Engineer: The target is ribosome-binding factor A: MSKKRSSPNRNVQIADQIQRDLSELIMREVKDPRIGIVTIQSVELTPDYAHAKVYFTALTGNPADTQEALNHAAGHLHNLLFKRLHIHTVPTLHFHYDQTIEKAVAMSRLIDEANATRAKDD

The starting minibinder is: SLFSEEFRNALRIFRDIVRDPGASKKEKEKAAREARKIIRKFGPNSPEGIIARAFLQFVEFTGGKDERKRKPLLDLLEELLAQ

The predicted pose of the binder on its target:
């Protein structure tokens, strides 16, 4: 069998697969009421594939409570992911909330307020 | 405003599906196509893309039938449309 010497995107491919599978598993399998509507933004794997930092957005509920609940469920989610992926190494999961939506809303409001003030002054 | 009128129209489509547990498979598929258009246009990690992905995940992974997820998603969509 001819092997390519490297696949520079293997880490990215595994991270993308984990992102897709966690999105489904969290939506379907996790019952903790502290976890509302979440979107998995990205997954960062360590070079040895032992750990995954999972960035998420909590669209509902308190982000800090959601992060605590997801990290509490991390062992359960790891087991579900292991059964689903059938790979030799499934990383330990560490969930971190992502402030992208809050930052975008805050920036949009600052721009709208600045434009309204500028229009009045003109 | 925070969101374009194109995205606000998509939000109305998402809300109509989420609030109707009797929505047909064809209606859900049409709304899912709309969600994918939003994700392509705005990017999957934009605010618009994140919201569209949440809707798409609800429809595809629960069939639009998980009441634990329906209510909070509907409340979110209504709040966004009220702005």
């Amino acid at each position: 069998m001819s092997k390519k010497r490297s696949s520079p995107n293997r880490n990215v491919q595994i991270a993308d697969q984990i992102q897709r599978d966690l999105s489904e598993l969290i939506m379907r399998e996790v019952k903790d009421p502290r976890i509302g509507i979440v979107t998995i933004q990205s997954v960062e794997l360590t070079p040895d594939y032992a750990h995954a930092k999972v960035y998420f957005t909590a669209l509902t509920g308190n982000p800090a409570d959601t992060q605590e609940a997801l990290n509490h469920a991390a062992g359960h989610l790891h087991n579900l992911l292991f059964k689903r992926l059938h790979i030799h190494t499934v990383p330990t999961l560490h969930f971190h909330y992502d402030q992208t939506i809050e930052k975008a809303v805050a920036m949009s409001r600052l721009i709208d307020e600045a434009n309204a003030t500028r229009a009045k002054d003109d | 405003s925070l969101f374009s009128e194109e995205f606000r129209n998509a939000l109305r489509i998402f809300r109509d599906i989420v609030r109707d547990p009797g929505a047909s498979k064809k209606e859900k598929e049409k709304a899912a196509r709309e969600a994918r258009k939003i994700i392509r246009k705005f990017g999957p990690n934009s605010p618009e893309g994140i919201i569209a992905r949440a809707f798409l995940q609800f429809v595809e992974f629960t069939g639009g039938k998980d009441e634990r997820k329906r209510k909070p998603l509907l409340d979110l969509l209504e709040e966004l449309l009220a702005q």

Analyst: All structures and changes in binding here are computed, not measured.

Engineer: The first round makes L2→V in a binder loop, with F61→E and T62→M in helix 3. L2 rests on target V105 and S108, F61 on target S23, E24, M27 and R28, and T62 on M27. How does this compare with the start?

Analyst: It probably underperforms, so the start remains the current lead. No reliable bound arrangement emerges. Trading an aromatic ring for a negative charge near target E24 is a plausible cause, though the substitutions aren't separated.

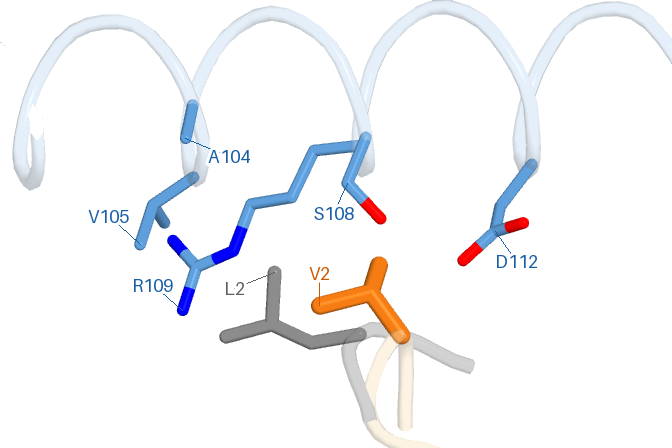
L2→V overlaid on the earlier pose near target V105 and S108, with the old side chain gray, the new one orange and target residues blue. Dashes in these pictures mark polar contacts in a single prediction; the text goes by what most predictions agree on, which may be fewer bonds.

Engineer: Next are R53→S and F61→D in helix 3, and K69→F in helix 4. Apart from F61's patch, R53 touches target T39 and hydrogen-bonds to the I40 backbone, while K69 lies against target M27 and I37 and bonds to the I35 and G36 backbones. Tighter or looser?

Analyst: Much looser, by prediction, and the binder can't be placed with confidence. Phenylalanine cannot donate lysine's hydrogen bonds, serine lacks arginine's reach and aspartate has no ring, so several anchors may go at once.

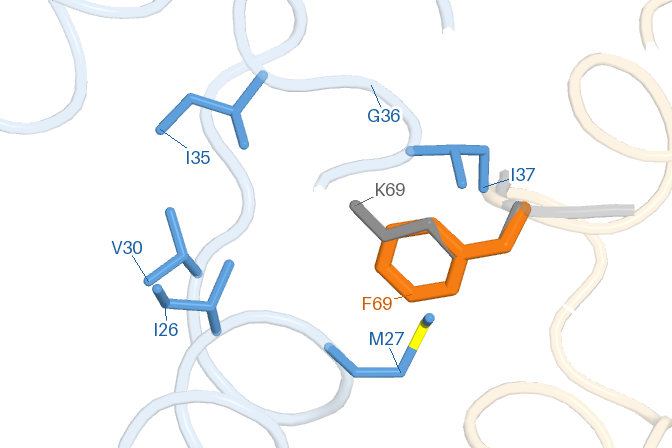
K69→F overlaid on the earlier pose, near target M27, I35, G36 and I37.

Engineer: Does F61→D with K69→R, at those same two sites around target M27, compromise binding?

Analyst: Yes, it's predicted to, and again the bound position is uncertain. Arginine preserves the positive charge, so suspicion falls on losing F61, although arginine's broader tip could also fit poorly.

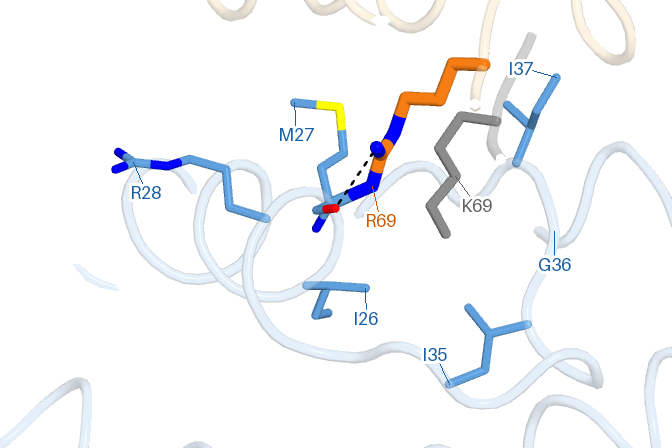
K69→R near target M27, I35, G36 and I37.

Engineer: Binder loop residue N45 only grazes target Q41 and T100. What's N45→A likely to do to binding?

Analyst: Likely enhance it, and this becomes the current lead. Alanine grazes the same residues, and binder I50 loses a backbone hydrogen bond to target T39, so the contacts don't explain the gain.

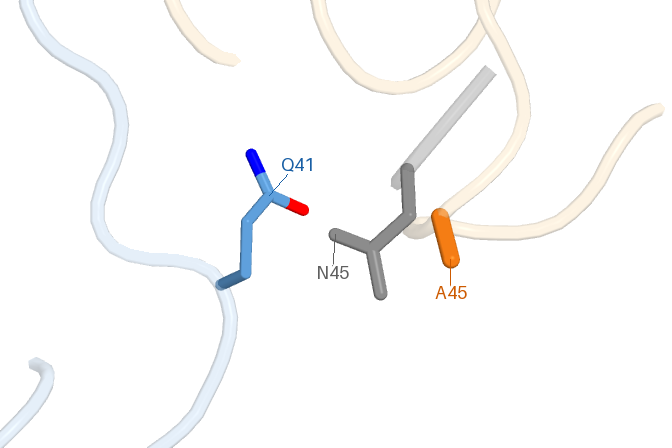
N45→A beside target Q41.

Engineer: Now take A45→V in that loop, I51→A in helix 3 and L76→G in helix 4. A45 skims target Q41 and T100, I51 brushes target L59, and L76 sits against it. Should these go into affinity maturation?

Analyst: Yes; they seem to boost predicted binding, and all three join the current lead. V45 nestles against target Q41 and makes a backbone hydrogen bond to it. Binder P47 and A54 gain contact with target T100 and L59, respectively, and binder Q57 bonds to the target's V38 backbone. Less bulk around L59 may let the binder settle differently, but no single substitution can take the credit.

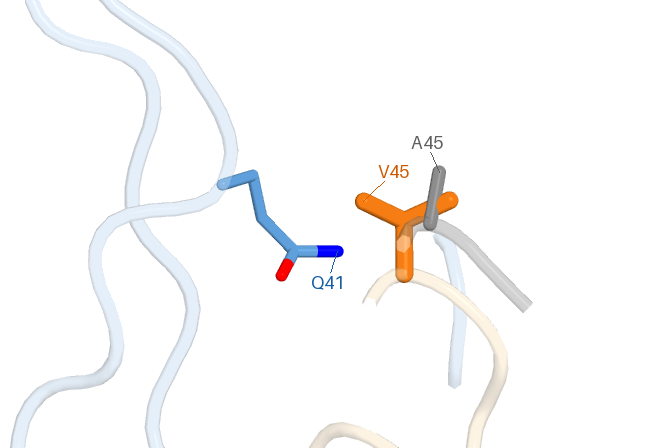
A45→V beside target Q41.

Engineer: Would I50→V and E60→Q in helix 3, plus D66→N in a loop, hurt binding? I50 contacts target T39, Q41, T57, T100 and I101, while E60 just reaches target R28 and D66 target M27.

Analyst: No, they're expected to help, actually, and all enter the current lead. V50 keeps target T39, T57 and I101, Q60 has no stable contact, and N66 hydrogen-bonds to the target's M27 backbone. Binder Q57 loses its backbone bond. The new bond or the removal of two negative charges might contribute.

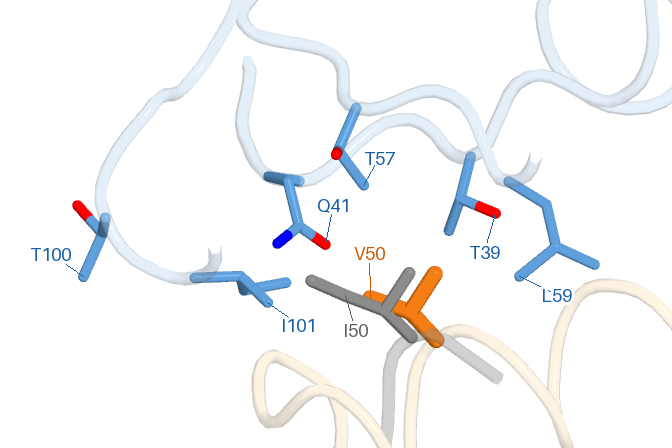
I50→V among target T39, Q41, T57 and I101.

Engineer: A54 in helix 3 lightly touches target M27, I37, T39 and L59. Evaluate A54→H against the current lead.

Analyst: It probably underperforms by a wide margin. Histidine presses on target I37, V38 and L59 and hydrogen-bonds to T39 and the I37 backbone. However, binder V45 loses its bond to target Q41, V50 its contact with target T57, and F61 its contact with target R28. The ring seems to gain local contacts by disturbing the wider fit.

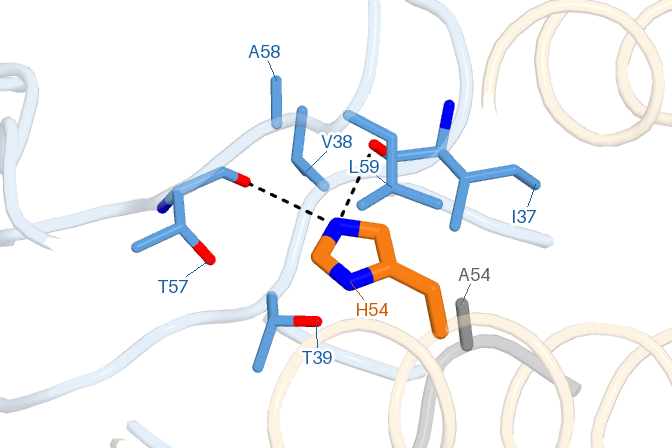
A54→H near target I37, V38, T39 and L59.

Engineer: Tighter or looser after A54→G, F58→L and N66→S? A54 has those light contacts, F58 in helix 3 leans on target M27, and N66 bonds to that methionine's backbone.

Analyst: Far looser in the prediction, with no dependable structure of the complex. Glycine may destabilize helix 3, and leucine may cover M27 less well, but their effects can't be told apart.

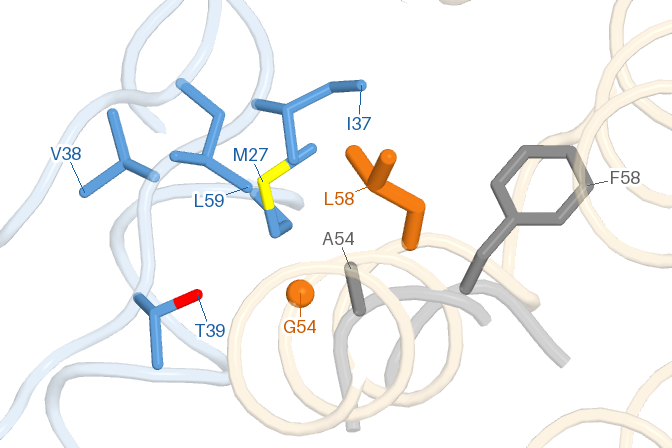
A54→G and F58→L near target M27, I37, T39 and L59.

Engineer: Does A51→M, with R68→Y and P72→L in helix 4, compromise binding? A51 brushes target L59, R68 lies against the similarly charged target K31, and P72 rests on target G36 and I37.

Analyst: Yes, severely, as modelled. M51 meets target L59, L72 keeps proline's partners, and Y68 stays on target K31 while bonding to the D32 backbone. Yet binder V45 and N66 lose their hydrogen bonds, and V50 leaves target T57. Added bulk may again shift the whole binder.

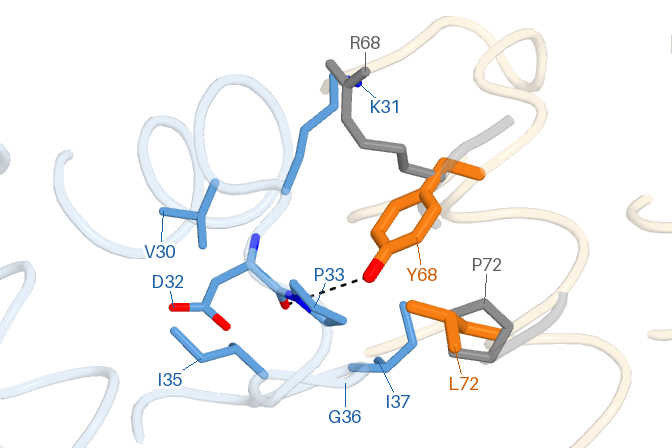
R68→Y and P72→L near target K31, D32, G36 and I37.

Engineer: What are P47→F, A54→M and F61→N, all in helix 3, likely to do? P47 contacts target I101, A54 sits close to target I37 and L59, and F61 covers target S23, E24, M27 and R28.

Analyst: Likely diminish binding sharply; the prediction finds no convincing placement. Crowding at binder position 54 and losing the ring at 61 would both fit earlier rounds.

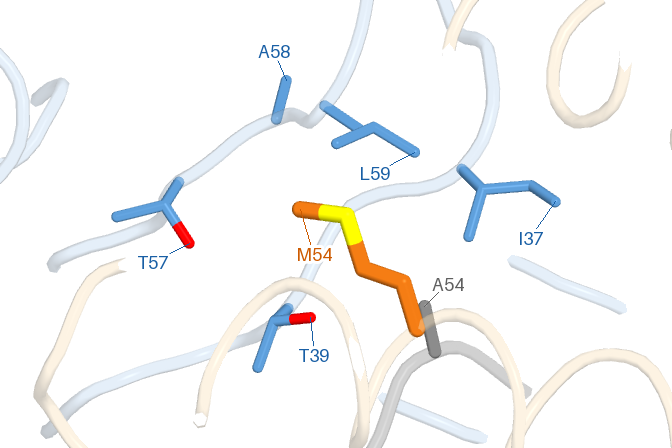
A54→M near target I37, T39 and L59.

Engineer: Should P47→L, A51→S and N66→H be carried forward? The old residues respectively touch target I101, graze L59 and bond to the M27 backbone.

Analyst: No; they seem to undermine predicted binding. L47 and S51 keep similar contacts, but H66 only skims target M27 and R28, and binder V45 loses both its packing and its bond with target Q41. Replacing the rigid proline might alter the neighbouring loop.

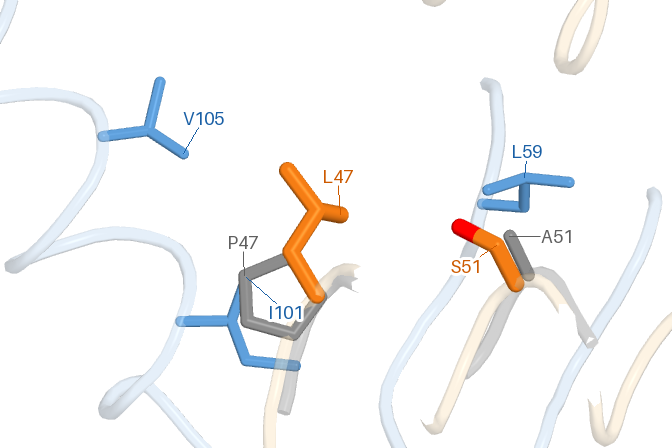
P47→L and A51→S near target L59, I101 and V105.

Engineer: Would S46→R with F61→E hurt? Loop residue S46 hardly reaches target I101, and F61 occupies its patch around target M27.

Analyst: Yes, it's predicted to hurt badly, leaving no trustworthy contacts to inspect. Every variant with a polar residue at binder position 61 has fared worse, which suggests the ring matters, though it never changes alone.

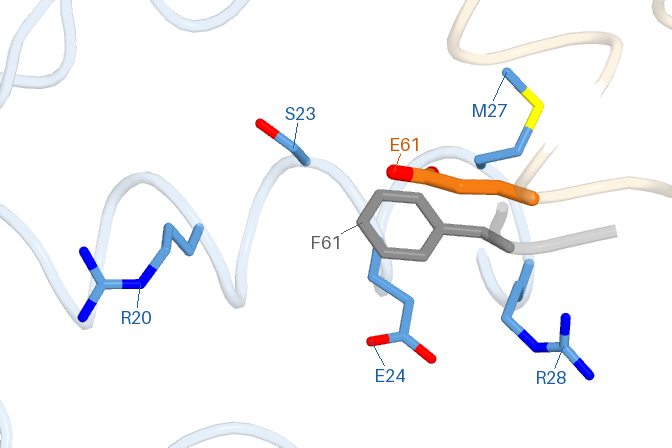
F61→E near target S23, E24, M27 and R28.

Engineer: Evaluate V45→N with G76→L, which restores two starting residues. V45 touches and bonds to target Q41, while G76 has only faint contact with target L59 and T60.

Analyst: The pair probably falls far short of the current lead. N45 merely grazes target Q41 and I101. L76 fits against target L59 and T60, but binder R53 stops packing against target T39. Either the weakened loop contact or the bulk at 76 could be responsible.

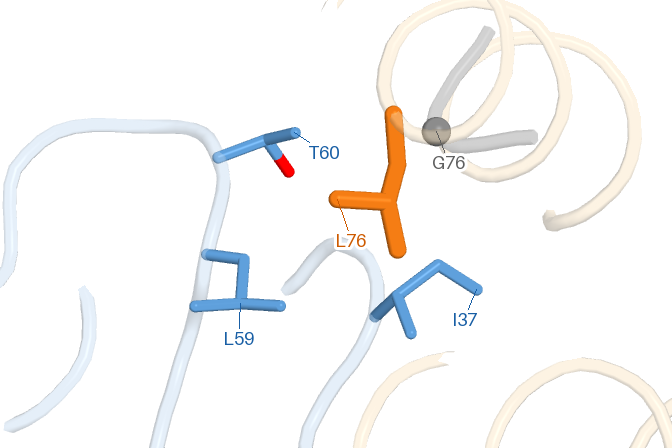
G76→L near target I37, L59 and T60.

Engineer: Tighter or looser after R68→A and D75→S in helix 4? R68 adjoins target K31, and D75 brushes target T60.

Analyst: Neither, really, by prediction, so the current lead stays. A68 still touches K31, and S75 still brushes T60. Binder K69 gains a bond to the target's V30 backbone as binder V45 loses its bond to target Q41. Neither replaced side chain appears essential.

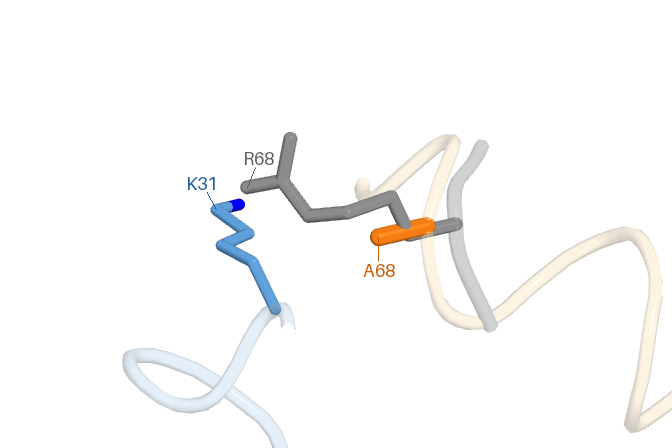
R68→A beside target K31.

Engineer: Does N66→E with G76→N compromise binding? N66 bonds to the target's M27 backbone, and G76 skims target L59 and T60.

Analyst: Yes, the computed loss is large. E66 finds no lasting partner. N76 contacts both target residues and bonds to the L59 backbone, but binder V45 loses its hydrogen bond, V50 slips off target T39, and F61 off target R28. A side chain at 76 may act as a wedge, and the negative charge at 66 may add a penalty.

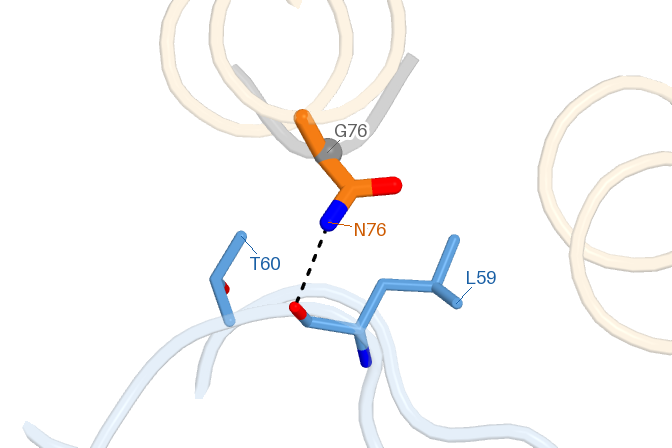
G76→N beside target L59 and T60.

Engineer: What's A51→I alone likely to do? That helix 3 alanine only brushes target L59.

Analyst: Likely diminish binding greatly, according to the prediction. Isoleucine touches L59 just as lightly, while binder N66 loses its bond to target M27. The contacts hardly explain so large a drop, but this isolates a preference for alanine over isoleucine, perhaps through how the binder's helices sit together.

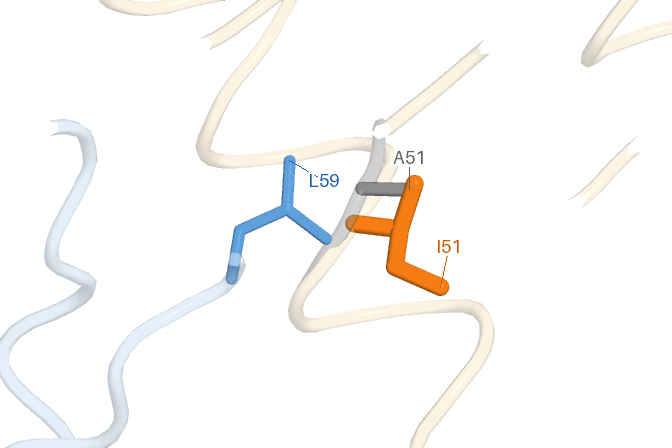
A51→I beside target L59.

Engineer: Should N66→L and Q83→M go into affinity maturation? N66 has its bond to the target's M27 backbone, and Q83, at the binder's C-terminus, just reaches target R109.

Analyst: Yes; they seem to boost modelled binding, and both are kept. M83 lies against target V105. L66 gives up the bond and only grazes target M27 and R28, while binder R68 gains a bond to the R28 backbone and binder V50 leaves target I101. The added hydrophobic contact and new bond may outweigh those losses.

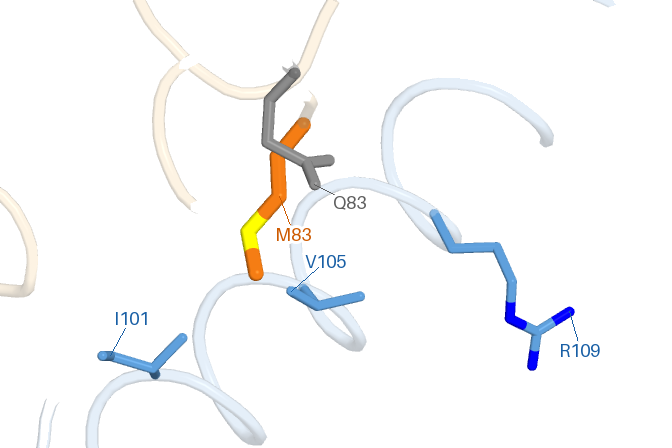
Q83→M near target I101, V105 and R109.

Engineer: Which design comes out best overall?

Analyst: That one, with a confidently modelled interface and predicted binding far better than the start's. It carries N45→V, I50→V, I51→A, E60→Q, D66→L, L76→G and Q83→M.

Its sequence is: SLFSEEFRNALRIFRDIVRDPGASKKEKEKAAREARKIIRKFGPVSPEGVAARAFLQFVQFTGGKLERKRKPLLDGLEELLAM

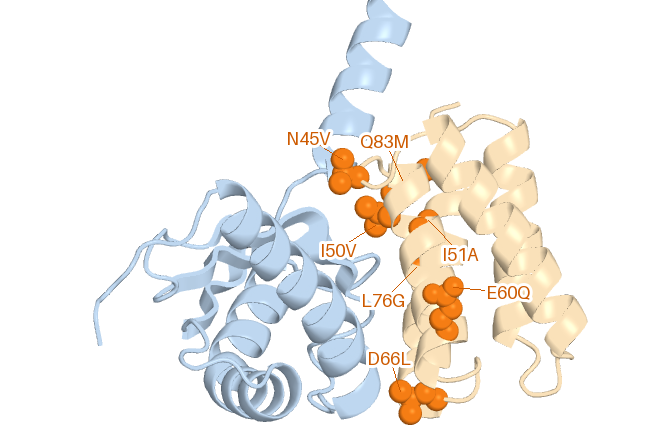
The whole final complex, with the target pale blue, the binder pale orange and side chains that differ from the start as orange spheres.

Engineer: So what does this target want from a binder?

Analyst: The predictions favor hydrophobic cover for target M27 and I37, supplied by binder F58, F61 and L73, with T62 alongside. They also favor long hydrogen-bond donors that reach the target's backbone: binder R53 to target I40, and binder K69 to target I35 and G36. Modest nonpolar residues complete the surface, with binder V45 on target Q41, P47 on target T100 and I101, V50 on target T39 and T57, and L2 and M83 on target V105.

Near target L59, they favor small binder residues: alanine at 51 and 54, and glycine at 76. They disfavor bulk there even when it adds contacts, along with polar replacements for F61 and possibly negative charge at 66. Only binder positions 45, 51 and 54 have support from single substitutions, so the other preferences are more tentative.